Researcher: The target is a Roadblock/LC7 domain-containing protein from Salarchaeum, possibly just one domain of it: MTELKGYADALREDVGETLRGVAIADLRAREFDVIYMREDIWELYSDETQQEIFEDAVFETMGMNRKEDLFEPLGGLEATVRVFEGGINVLAWADDHGVFVGLGRDEDAIPAAVRTANEIRETL

The starting design is an antibody Fv, with each chain numbered sequentially: VH: QVQLVQSGAEVKKPGASVKVSCRASGYIYLSSRISWVRQAPGQGLEWMGWIIRLNDKTDYSQKLQGRVTMTTDTSTNTVYMELRTLQSDDTAVYYCARGRMALFGEGADFGAYVWGQGTTVTVSS VL: DVVMTQSPLSLPVTLGQPASISCRSSQSLVDSRGNTYLNWFQQGPGQSPRRLIYKNSNRDSGVPDRFSGSGSGTDFTLKISRVEAEDVGVYYCMQDLQSPYTFGGGTKVEIK

In silico complex, binder last:
């Protein structure tokens, strides 16, 4: 718990206001928890919209086996990055957990976000 | 399984204050609402309010506005409920309860999904 | 405040038989998106409450399928299709559409 929040805090110190949010999905419990969200972003998304965003992230994980099959020499798929005109989403997952990191549109923040998402995933 | 563990029973005099703690064990639930519900002897359930640990946002029952304060200590995964200016009719069992940020459910729910064991507060002269 | 009225106040039941509890709200519990903010709880003797049903008809994980919720608008029903000994206790409906969230007065279920 304290360790997970520490990863989010360190990422925020690294990339500043570019960090929009960090969330964890527990797929067995079918729950998610937001461990950081920038104040202005919190006001933009209703609870229902947050749920839909994280459900979409889980749906992305359902395609992982096919990607791993197609790119078998690369090993397991650990994280994906989606780049939108207005923002960047990083998604990492393990067996029963997903990690979502939301960023503003700053490609220089991607390496730190990917590292942090993987570190959180490995802690879970 | 995540549990909510509350502080022990308290006996208070009228006019005093009480501060009940509620600690979550296990997984982080920073964005879920933590509700407080009380039950007077032989009576039903009464909602007191909720707090979200992530941002300290609160919503208090209007009946208790001005007398109740809910706070968080994220480092210890603990929520506190303080009720001031106690009266004899504040004698009750006080419960904390966690809402759910569900995946693949019927949207976000206040629900009071996981409950603490309850804390008996007795106010007597 | 939304007033929640339960009936009956006391419900003696026979093991293996169905049971039904009614709850009426003083105003609609449906929001503009069609979500219904009605919950059902069970409280066994000396125990903390346990949620059974949320959003009118959704059972929580681990709640037996003999429990079902139904209704619309202002009139709601909790049904137990076959009562078991563990079902004794007090049942409460609760609305969480608008603050202050309010509970019904309770229905005591006893085995006869």
């Amino acid at each position: 718990m304290t360790e997970l929040k520490g990863y989010a805090d360190a990422l925020r110190e690294d990339v500043g206001e570019t960090l929009r949010g960090v969330a964890i999905a527990d797929l067995r419990a079918r729950e998610f928890d937001v461990i950081y969200m920038r104040e202005d972003i919190w006001e933009l998304y209703s609870d229902e919209t947050q749920q839909e965003i994280f459900e979409d992230a889980v749906f992305e994980t359902m395609g992982m086996n096919r990607k791993e099959d197609l790119f078998e020499p690369l090993g397991g798929l650990e994280a994906t990055v989606r780049v939108f005109e207005g923002g960047i989403n990083v998604l990492a997952w393990a067996d029963d957990h997903g990690v979502f990191v939301g960023l503003g549109r700053d490609e220089d923040a991607i390496p730190a976000a990917v590292r942090t998402a993987n570190e959180i995933r490995e802690t879970l | 399984q995540v549990q909510l563990v509350q502080s022990g029973a308290e006996v208070k005099k009228p006019g005093a204050s009480v501060k009940v703690s509620c600690r979550a064990s296990g997984y982080i639930y920073l964005s879920s609402r933590i509700s407080w519900v009380r039950q007077a002897p032989g009576q039903g359930l009464e909602w007191m309010g909720w707090i979200i640990r992530l941002n300290d946002k609160t919503d208090y029952s209007q009946k208790l506005q001005g007398r109740v304060t809910m706070t968080t200590d994220t480092s210890t995964n603990t929520v506190y409920m303080e009720l001031r200016t106690l009266q004899s009719d504040d004698t009750a069992v006080y419960y904390c309860a966690r809402g759910r940020m569900a995946l693949f459910g019927e949207g976000a729910d206040f629900g009071a999904y996981v409950w603490g064991q309850g804390t008996t507060v007795t106010v007597s002269s | 405040d939304v007033v929640m009225t339960q009936s009956p106040l006391s419900l003696p039941v026979t093991l293996g038989q169905p049971a039904s509890i009614s709850c009426r709200s003083s105003q609609s519990l449906v929001d503009s998106r069609g979500n219904t903010y009605l919950n059902w709880f069970q409280q066994g003797p000396g125990q903390s409450p346990r949620r059974l049903i949320y959003k009118n008809s959704n059972r929580d994980s681990g709640v037996p399928d003999r429990f079902s919720g139904s209704g619309s608008g202002t009139d709601f029903t909790l049904k137990i299709s076959r009562v078991e000994a563990e079902d004794v206790g007090v049942y409460y409906c609760m609305q969480d559409l608008q603050s202050p969230y309010t509970f019904g007065g309770g229905t005591k279920v006893e085995i006869k």

How does it sit?

Modeller: Every structure and outcome here is a computational prediction, judged at the interface, rather than a measurement. Heavy-chain CDR-H1 hydrogen-bonds to target strand residues D33 and V34, while CDR-H2 rests against target W42. CDR-H3 pairs its backbone with target R30 and F32 and reaches the helix carrying Q51 to F59. Heavy-chain R33 and R98 form salt bridges with target D47 and E31, respectively.

Researcher: What does heavy-chain G105N do?

Modeller: By the model, it is about as likely to bind as the start, which remains the running best. The glycine's backbone hydrogen bond to target Q51 goes, and asparagine only grazes target E55, so that bond seems dispensable.

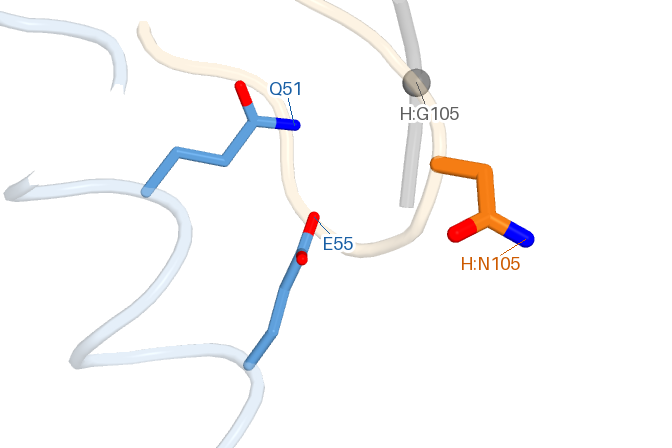
Heavy-chain G105N is shown near target Q51 and E55, with the old side chain gray, the new one orange and target residues blue. Each close-up shows one of several predicted models, with close polar atoms joined by dashes; some don't hold up in repeat predictions, and the text doesn't count them.

Researcher: And heavy-chain Y27F+Y29Q+L30V+A102G?

Modeller: The model rates this candidate less likely to bind and cannot place it reliably. The original residues touch target I24, D33, I35 and Q51, but no single substitution can be blamed.

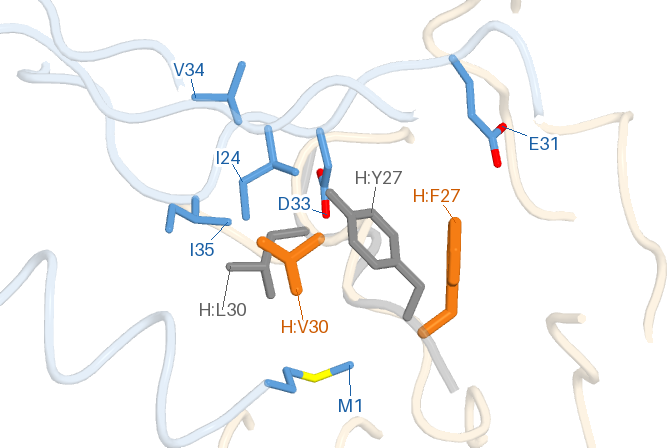
Heavy-chain L30V and Y27F are shown with target I24, D33 and I35.

Researcher: What about heavy-chain I28W+N55M+M101G+F104Y?

Modeller: Predicted binding becomes far less likely, with no dependable pose. Heavy-chain M101 lies against target F32, and heavy-chain F104 against target V58 and F59. Removing one side chain and adding a hydroxyl to the other could disturb this packing, though neither is tested alone.

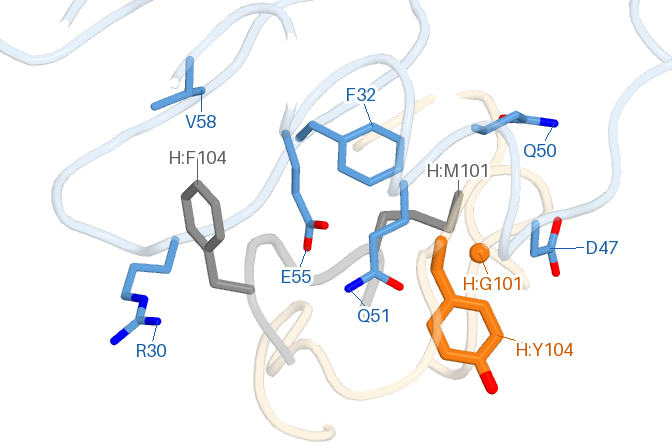
Heavy-chain F104Y and M101G are overlaid on the earlier design's pose, near target F32, E55 and V58.

Researcher: How does heavy-chain L54F fare?

Modeller: It is less likely to bind, by the model. Leucine nestles among target V34, I35 and W42, whereas the phenylalanine candidate has no clear placement. A rigid ring may fit that space poorly.

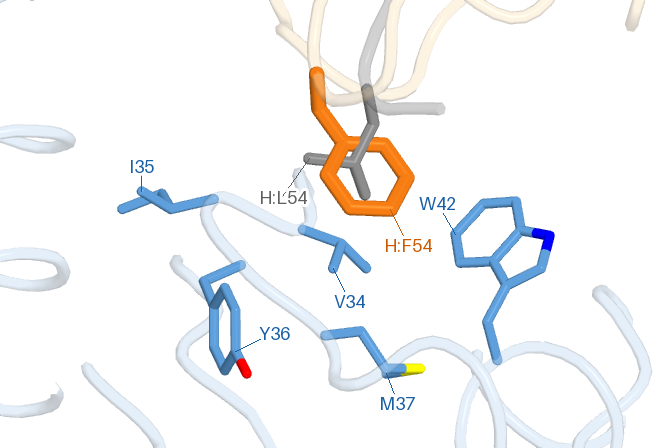
Heavy-chain L54F is shown beside target V34, I35 and W42.

Researcher: And heavy-chain M101R?

Modeller: The model finds it more likely to bind, making it the running best. Arginine keeps methionine's backbone pairing and packing with target F32, and adds a salt bridge to target D47 and a hydrogen bond to Q50. Its long stem apparently does methionine's job while its charged tip reaches polar partners.

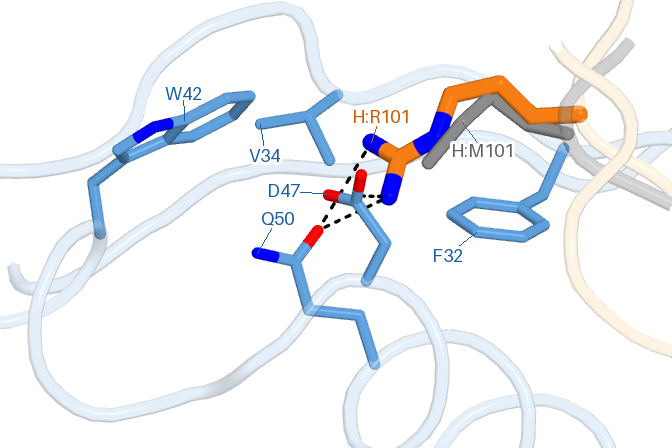
Heavy-chain M101R is shown with target F32, D47 and Q50.

Researcher: What happens with heavy-chain N55Y+R101I+A102W+F110H?

Modeller: This candidate is far less likely to bind, by the model, and its pose is uncertain. Isoleucine cannot reproduce arginine's salt bridge, and tryptophan adds bulk near target R30 to F32. Heavy-chain F110, which leans on target D47, changes too, so the cause is unresolved.

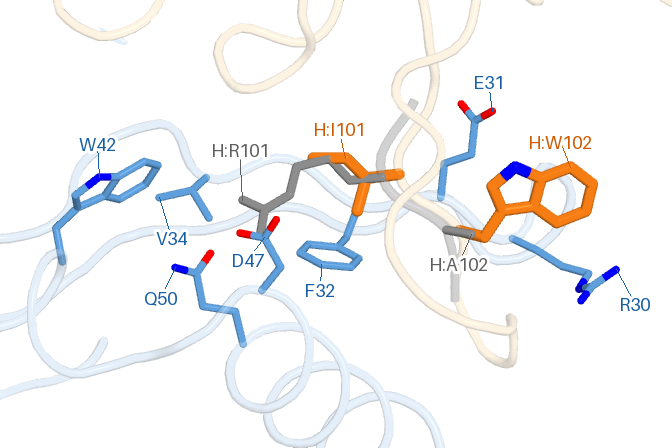
Heavy-chain R101I and A102W are shown near target R30, F32 and D47.

Researcher: What about light-chain R33K?

Modeller: The predicted chance of binding is essentially unchanged, so the running best keeps arginine. Both residues rest on target E48, and the salt bridge moves from target E52 to E48. Either positive side chain seems to suit this acidic patch.

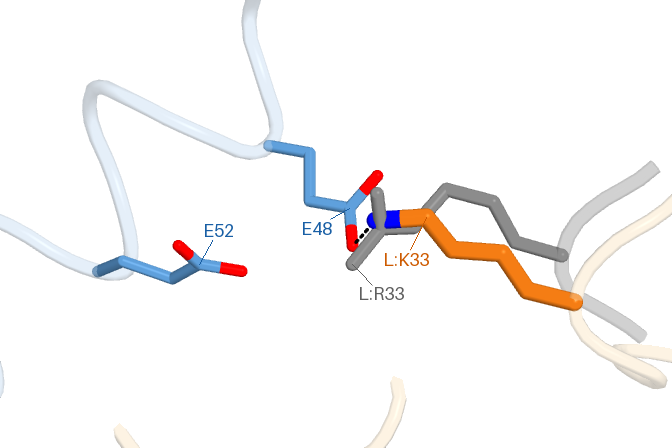
Light-chain R33K is shown with target E48 and E52.

Researcher: And heavy-chain L103V?

Modeller: Binding is less likely, by the model. Valine preserves the backbone pairing with target R30 and the packing along R30 to F32, but trades target F54 and E55 for V58. Leucine's extra length probably spans strand and helix better.

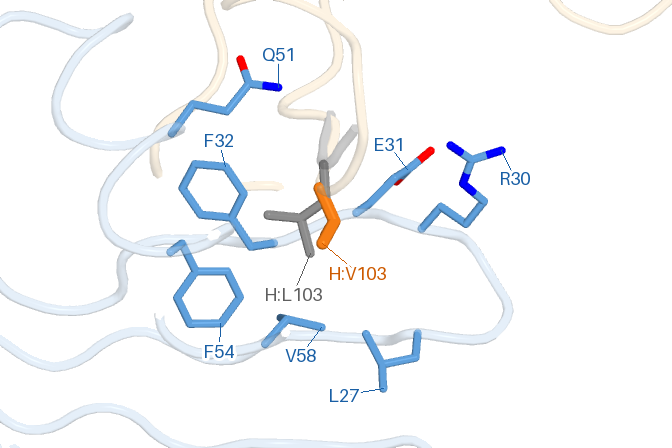
Heavy-chain L103V is shown among target R30, F32, F54 and V58.

Researcher: How about heavy-chain R53L+A102S+Y113A with light-chain S99P?

Modeller: Together they make binding more likely, by the model, and all enter the running best. Only heavy-chain position 102 touches the target, lightly, with serine adding a brush against E55. Elsewhere, heavy-chain K57 gains packing on target W42, while heavy-chain Y29 loses contact with target E31. The contacts offer no clear explanation, and no substitution earns individual credit.

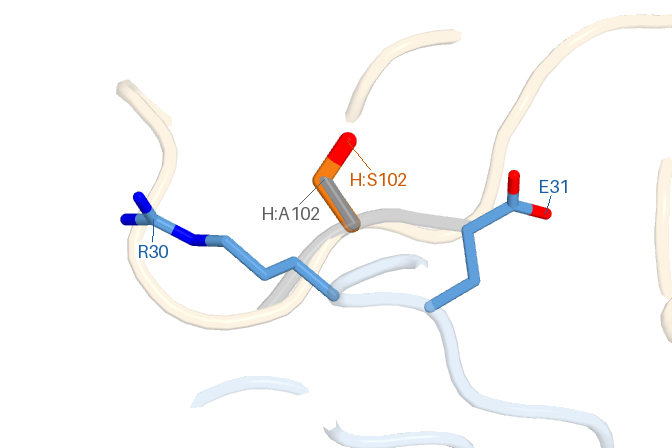
Heavy-chain A102S is shown beside target R30 and E31.

Researcher: What does heavy-chain S31T do?

Modeller: The model makes it far less likely to bind and settles on no pose. Serine hydrogen-bonds to target D33 and the backbone of V34, close against W42. Threonine retains the hydroxyl, so its extra methyl presumably crowds a tight site.

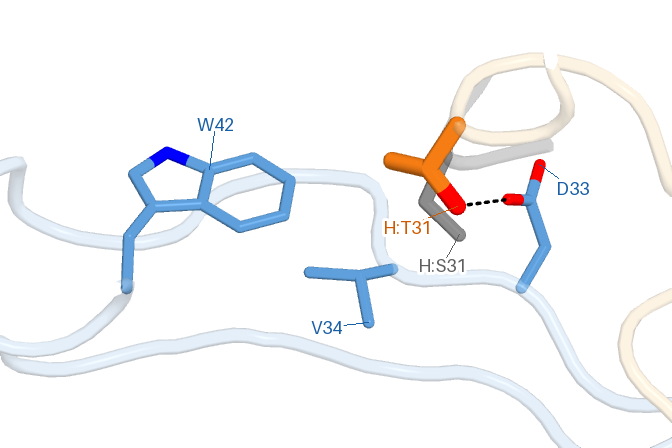
Heavy-chain S31T is shown with target D33, V34 and W42.

Researcher: And heavy-chain L30I?

Modeller: This candidate is predicted to be less likely to bind. Isoleucine keeps the backbone bond to target D33 and the packing on I35, and also touches K5. However, heavy-chain K57 loses its salt bridge to target E39, so the different branching may shift the neighbouring loop.

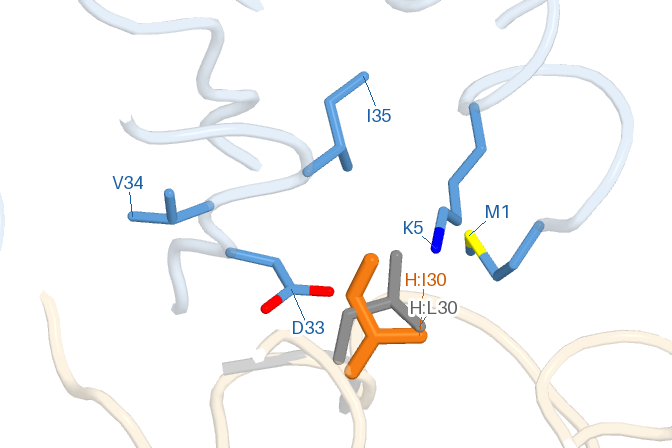
Heavy-chain L30I is shown near target K5, D33 and I35.

Researcher: What about heavy-chain G99N?

Modeller: It is more likely to bind, by the model, and becomes the running best. Neither residue holds a steady target contact. Heavy-chain A108 gains packing on target D47, while heavy-chain F104 loses a backbone bond to target R30. Replacing flexible glycine may steady CDR-H3, but that is only an inference.

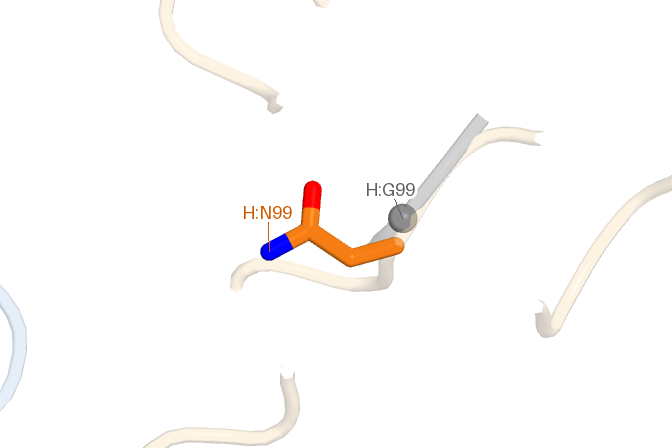
Heavy-chain G99N is shown with no target residue close enough to draw.

Researcher: And heavy-chain Y29M?

Modeller: The model puts its chance of binding about level with the running best, so tyrosine stays. Both residues bond to target D33 through their backbone, which may explain why the side chain matters little.

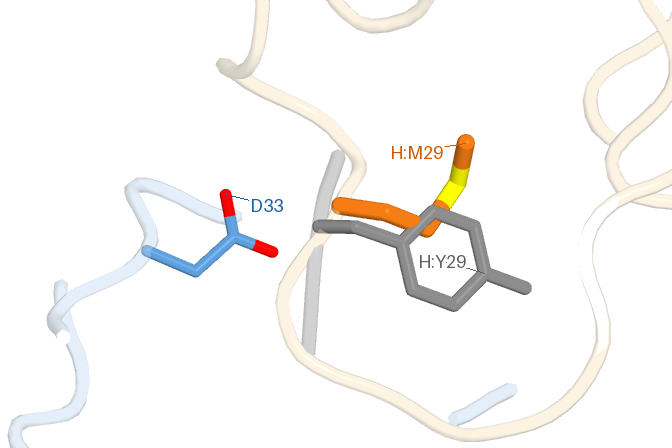
Heavy-chain Y29M is shown beside target D33.

Researcher: How does heavy-chain I52L+N99D+A108G with light-chain Y37R fare?

Modeller: Far less likely to bind, by the model. Heavy-chain position 52 still rests on target W42, but glycine gives up alanine's contact with target D47, and the light-chain substitution loses a faint touch on target E48. Aspartate also adds negative charge against an acidic target, though these effects cannot be separated.

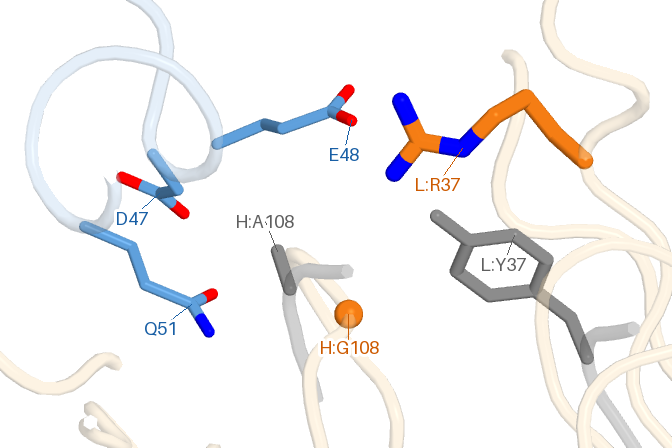
Heavy-chain A108G and light-chain Y37R are shown near target D47, E48 and Q51.

Researcher: What about heavy-chain Y27E+S31Y+S102D with light-chain R33Q?

Modeller: Binding is predicted to be far less likely, and no trustworthy pose emerges. Tyrosine occupies a position where even threonine fares badly. The other substitutions add acids near target D26 and E31 and remove the charge that pairs with target E48. Crowding and repulsion could both contribute.

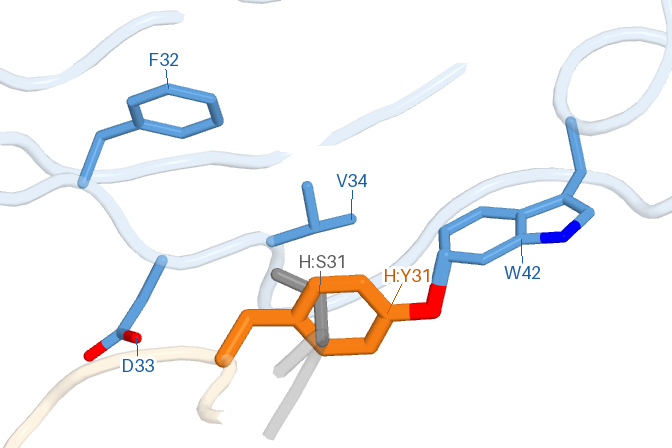
Heavy-chain S31Y is shown with target D33, V34 and W42.

Researcher: And heavy-chain L54N?

Modeller: By the model, this candidate is less likely to bind. Asparagine gains a hydrogen bond to the backbone of target V34 but forfeits leucine's packing on V34, I35 and W42. Taken with the phenylalanine result, this suggests the site needs both nonpolar character and the right shape.

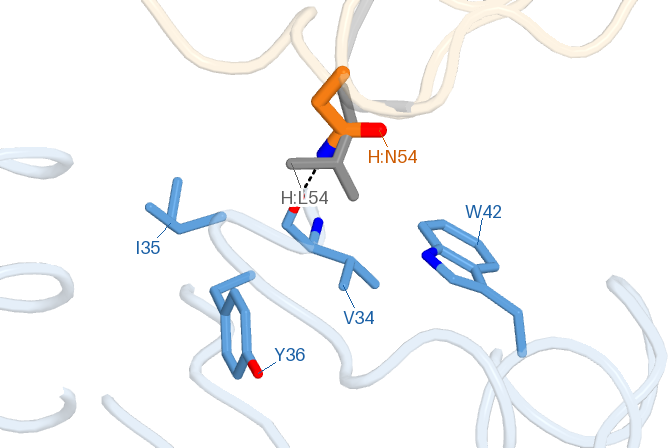
Heavy-chain L54N is shown beside target V34, I35 and W42.

Researcher: What does heavy-chain N55F do?

Modeller: The modelled likelihood of binding falls. Asparagine only skims target W42, whereas phenylalanine lies against target M37, E39 and W42. Heavy-chain I52 loses its own contact with that tryptophan, so the ring may displace more useful packing than it supplies.

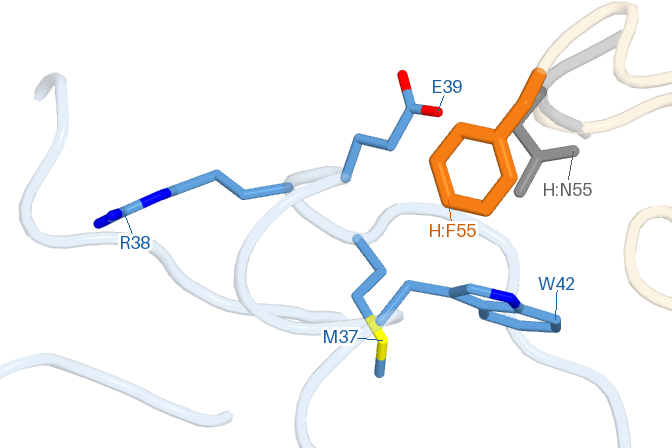
Heavy-chain N55F is shown with target M37, E39 and W42.

Researcher: Which design is best overall?

Modeller: It carries heavy-chain R53L+G99N+M101R+A102S+Y113A and light-chain S99P. By the model, it is far more likely to bind than the start, with a confidently predicted interface. Its sequence is: VH: QVQLVQSGAEVKKPGASVKVSCRASGYIYLSSRISWVRQAPGQGLEWMGWIILLNDKTDYSQKLQGRVTMTTDTSTNTVYMELRTLQSDDTAVYYCARNRRSLFGEGADFGAAVWGQGTTVTVSS VL: DVVMTQSPLSLPVTLGQPASISCRSSQSLVDSRGNTYLNWFQQGPGQSPRRLIYKNSNRDSGVPDRFSGSGSGTDFTLKISRVEAEDVGVYYCMQDLQPPYTFGGGTKVEIK

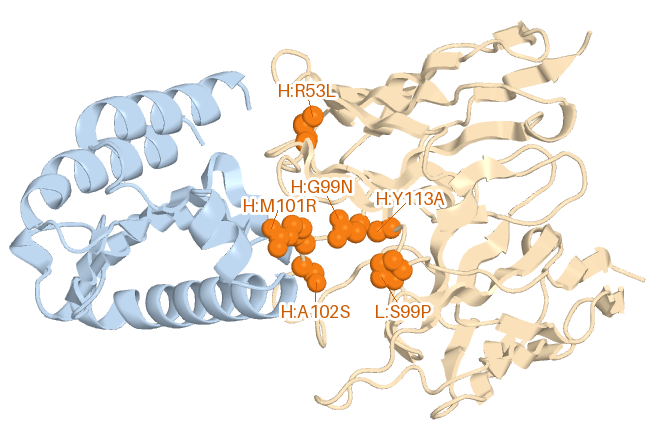
The final complex is shown with the target pale blue, the binder pale orange and the side chains that differ from the start as orange spheres.

Researcher: So what does this target want from a binder?

Modeller: The predictions favor backbone hydrogen bonds along target R30 to D33, supported by closely fitted side chains. On the heavy chain, that means small serine at 31, leucine at 30 against target I35, leucine at 54 beside target W42, and leucine at 103 reaching target F54. Heavy-chain F104 covers target V58 and F59, though it is never varied alone.

They also favor positive charges facing the target's acids. The clearest case is heavy-chain R101 with target D47, while light-chain position 33 accepts arginine or lysine. Heavy-chain R33, K57 and R98 supply further salt bridges. Away from direct contact, asparagine is preferred to glycine at heavy-chain 99.

The predictions argue against extra bulk at heavy-chain 31, phenylalanine at 54 or 55, asparagine at 54, and beta-branched replacements for the leucines at 30 and 103. Added negative charge also looks unpromising, although it appears only alongside other substitutions.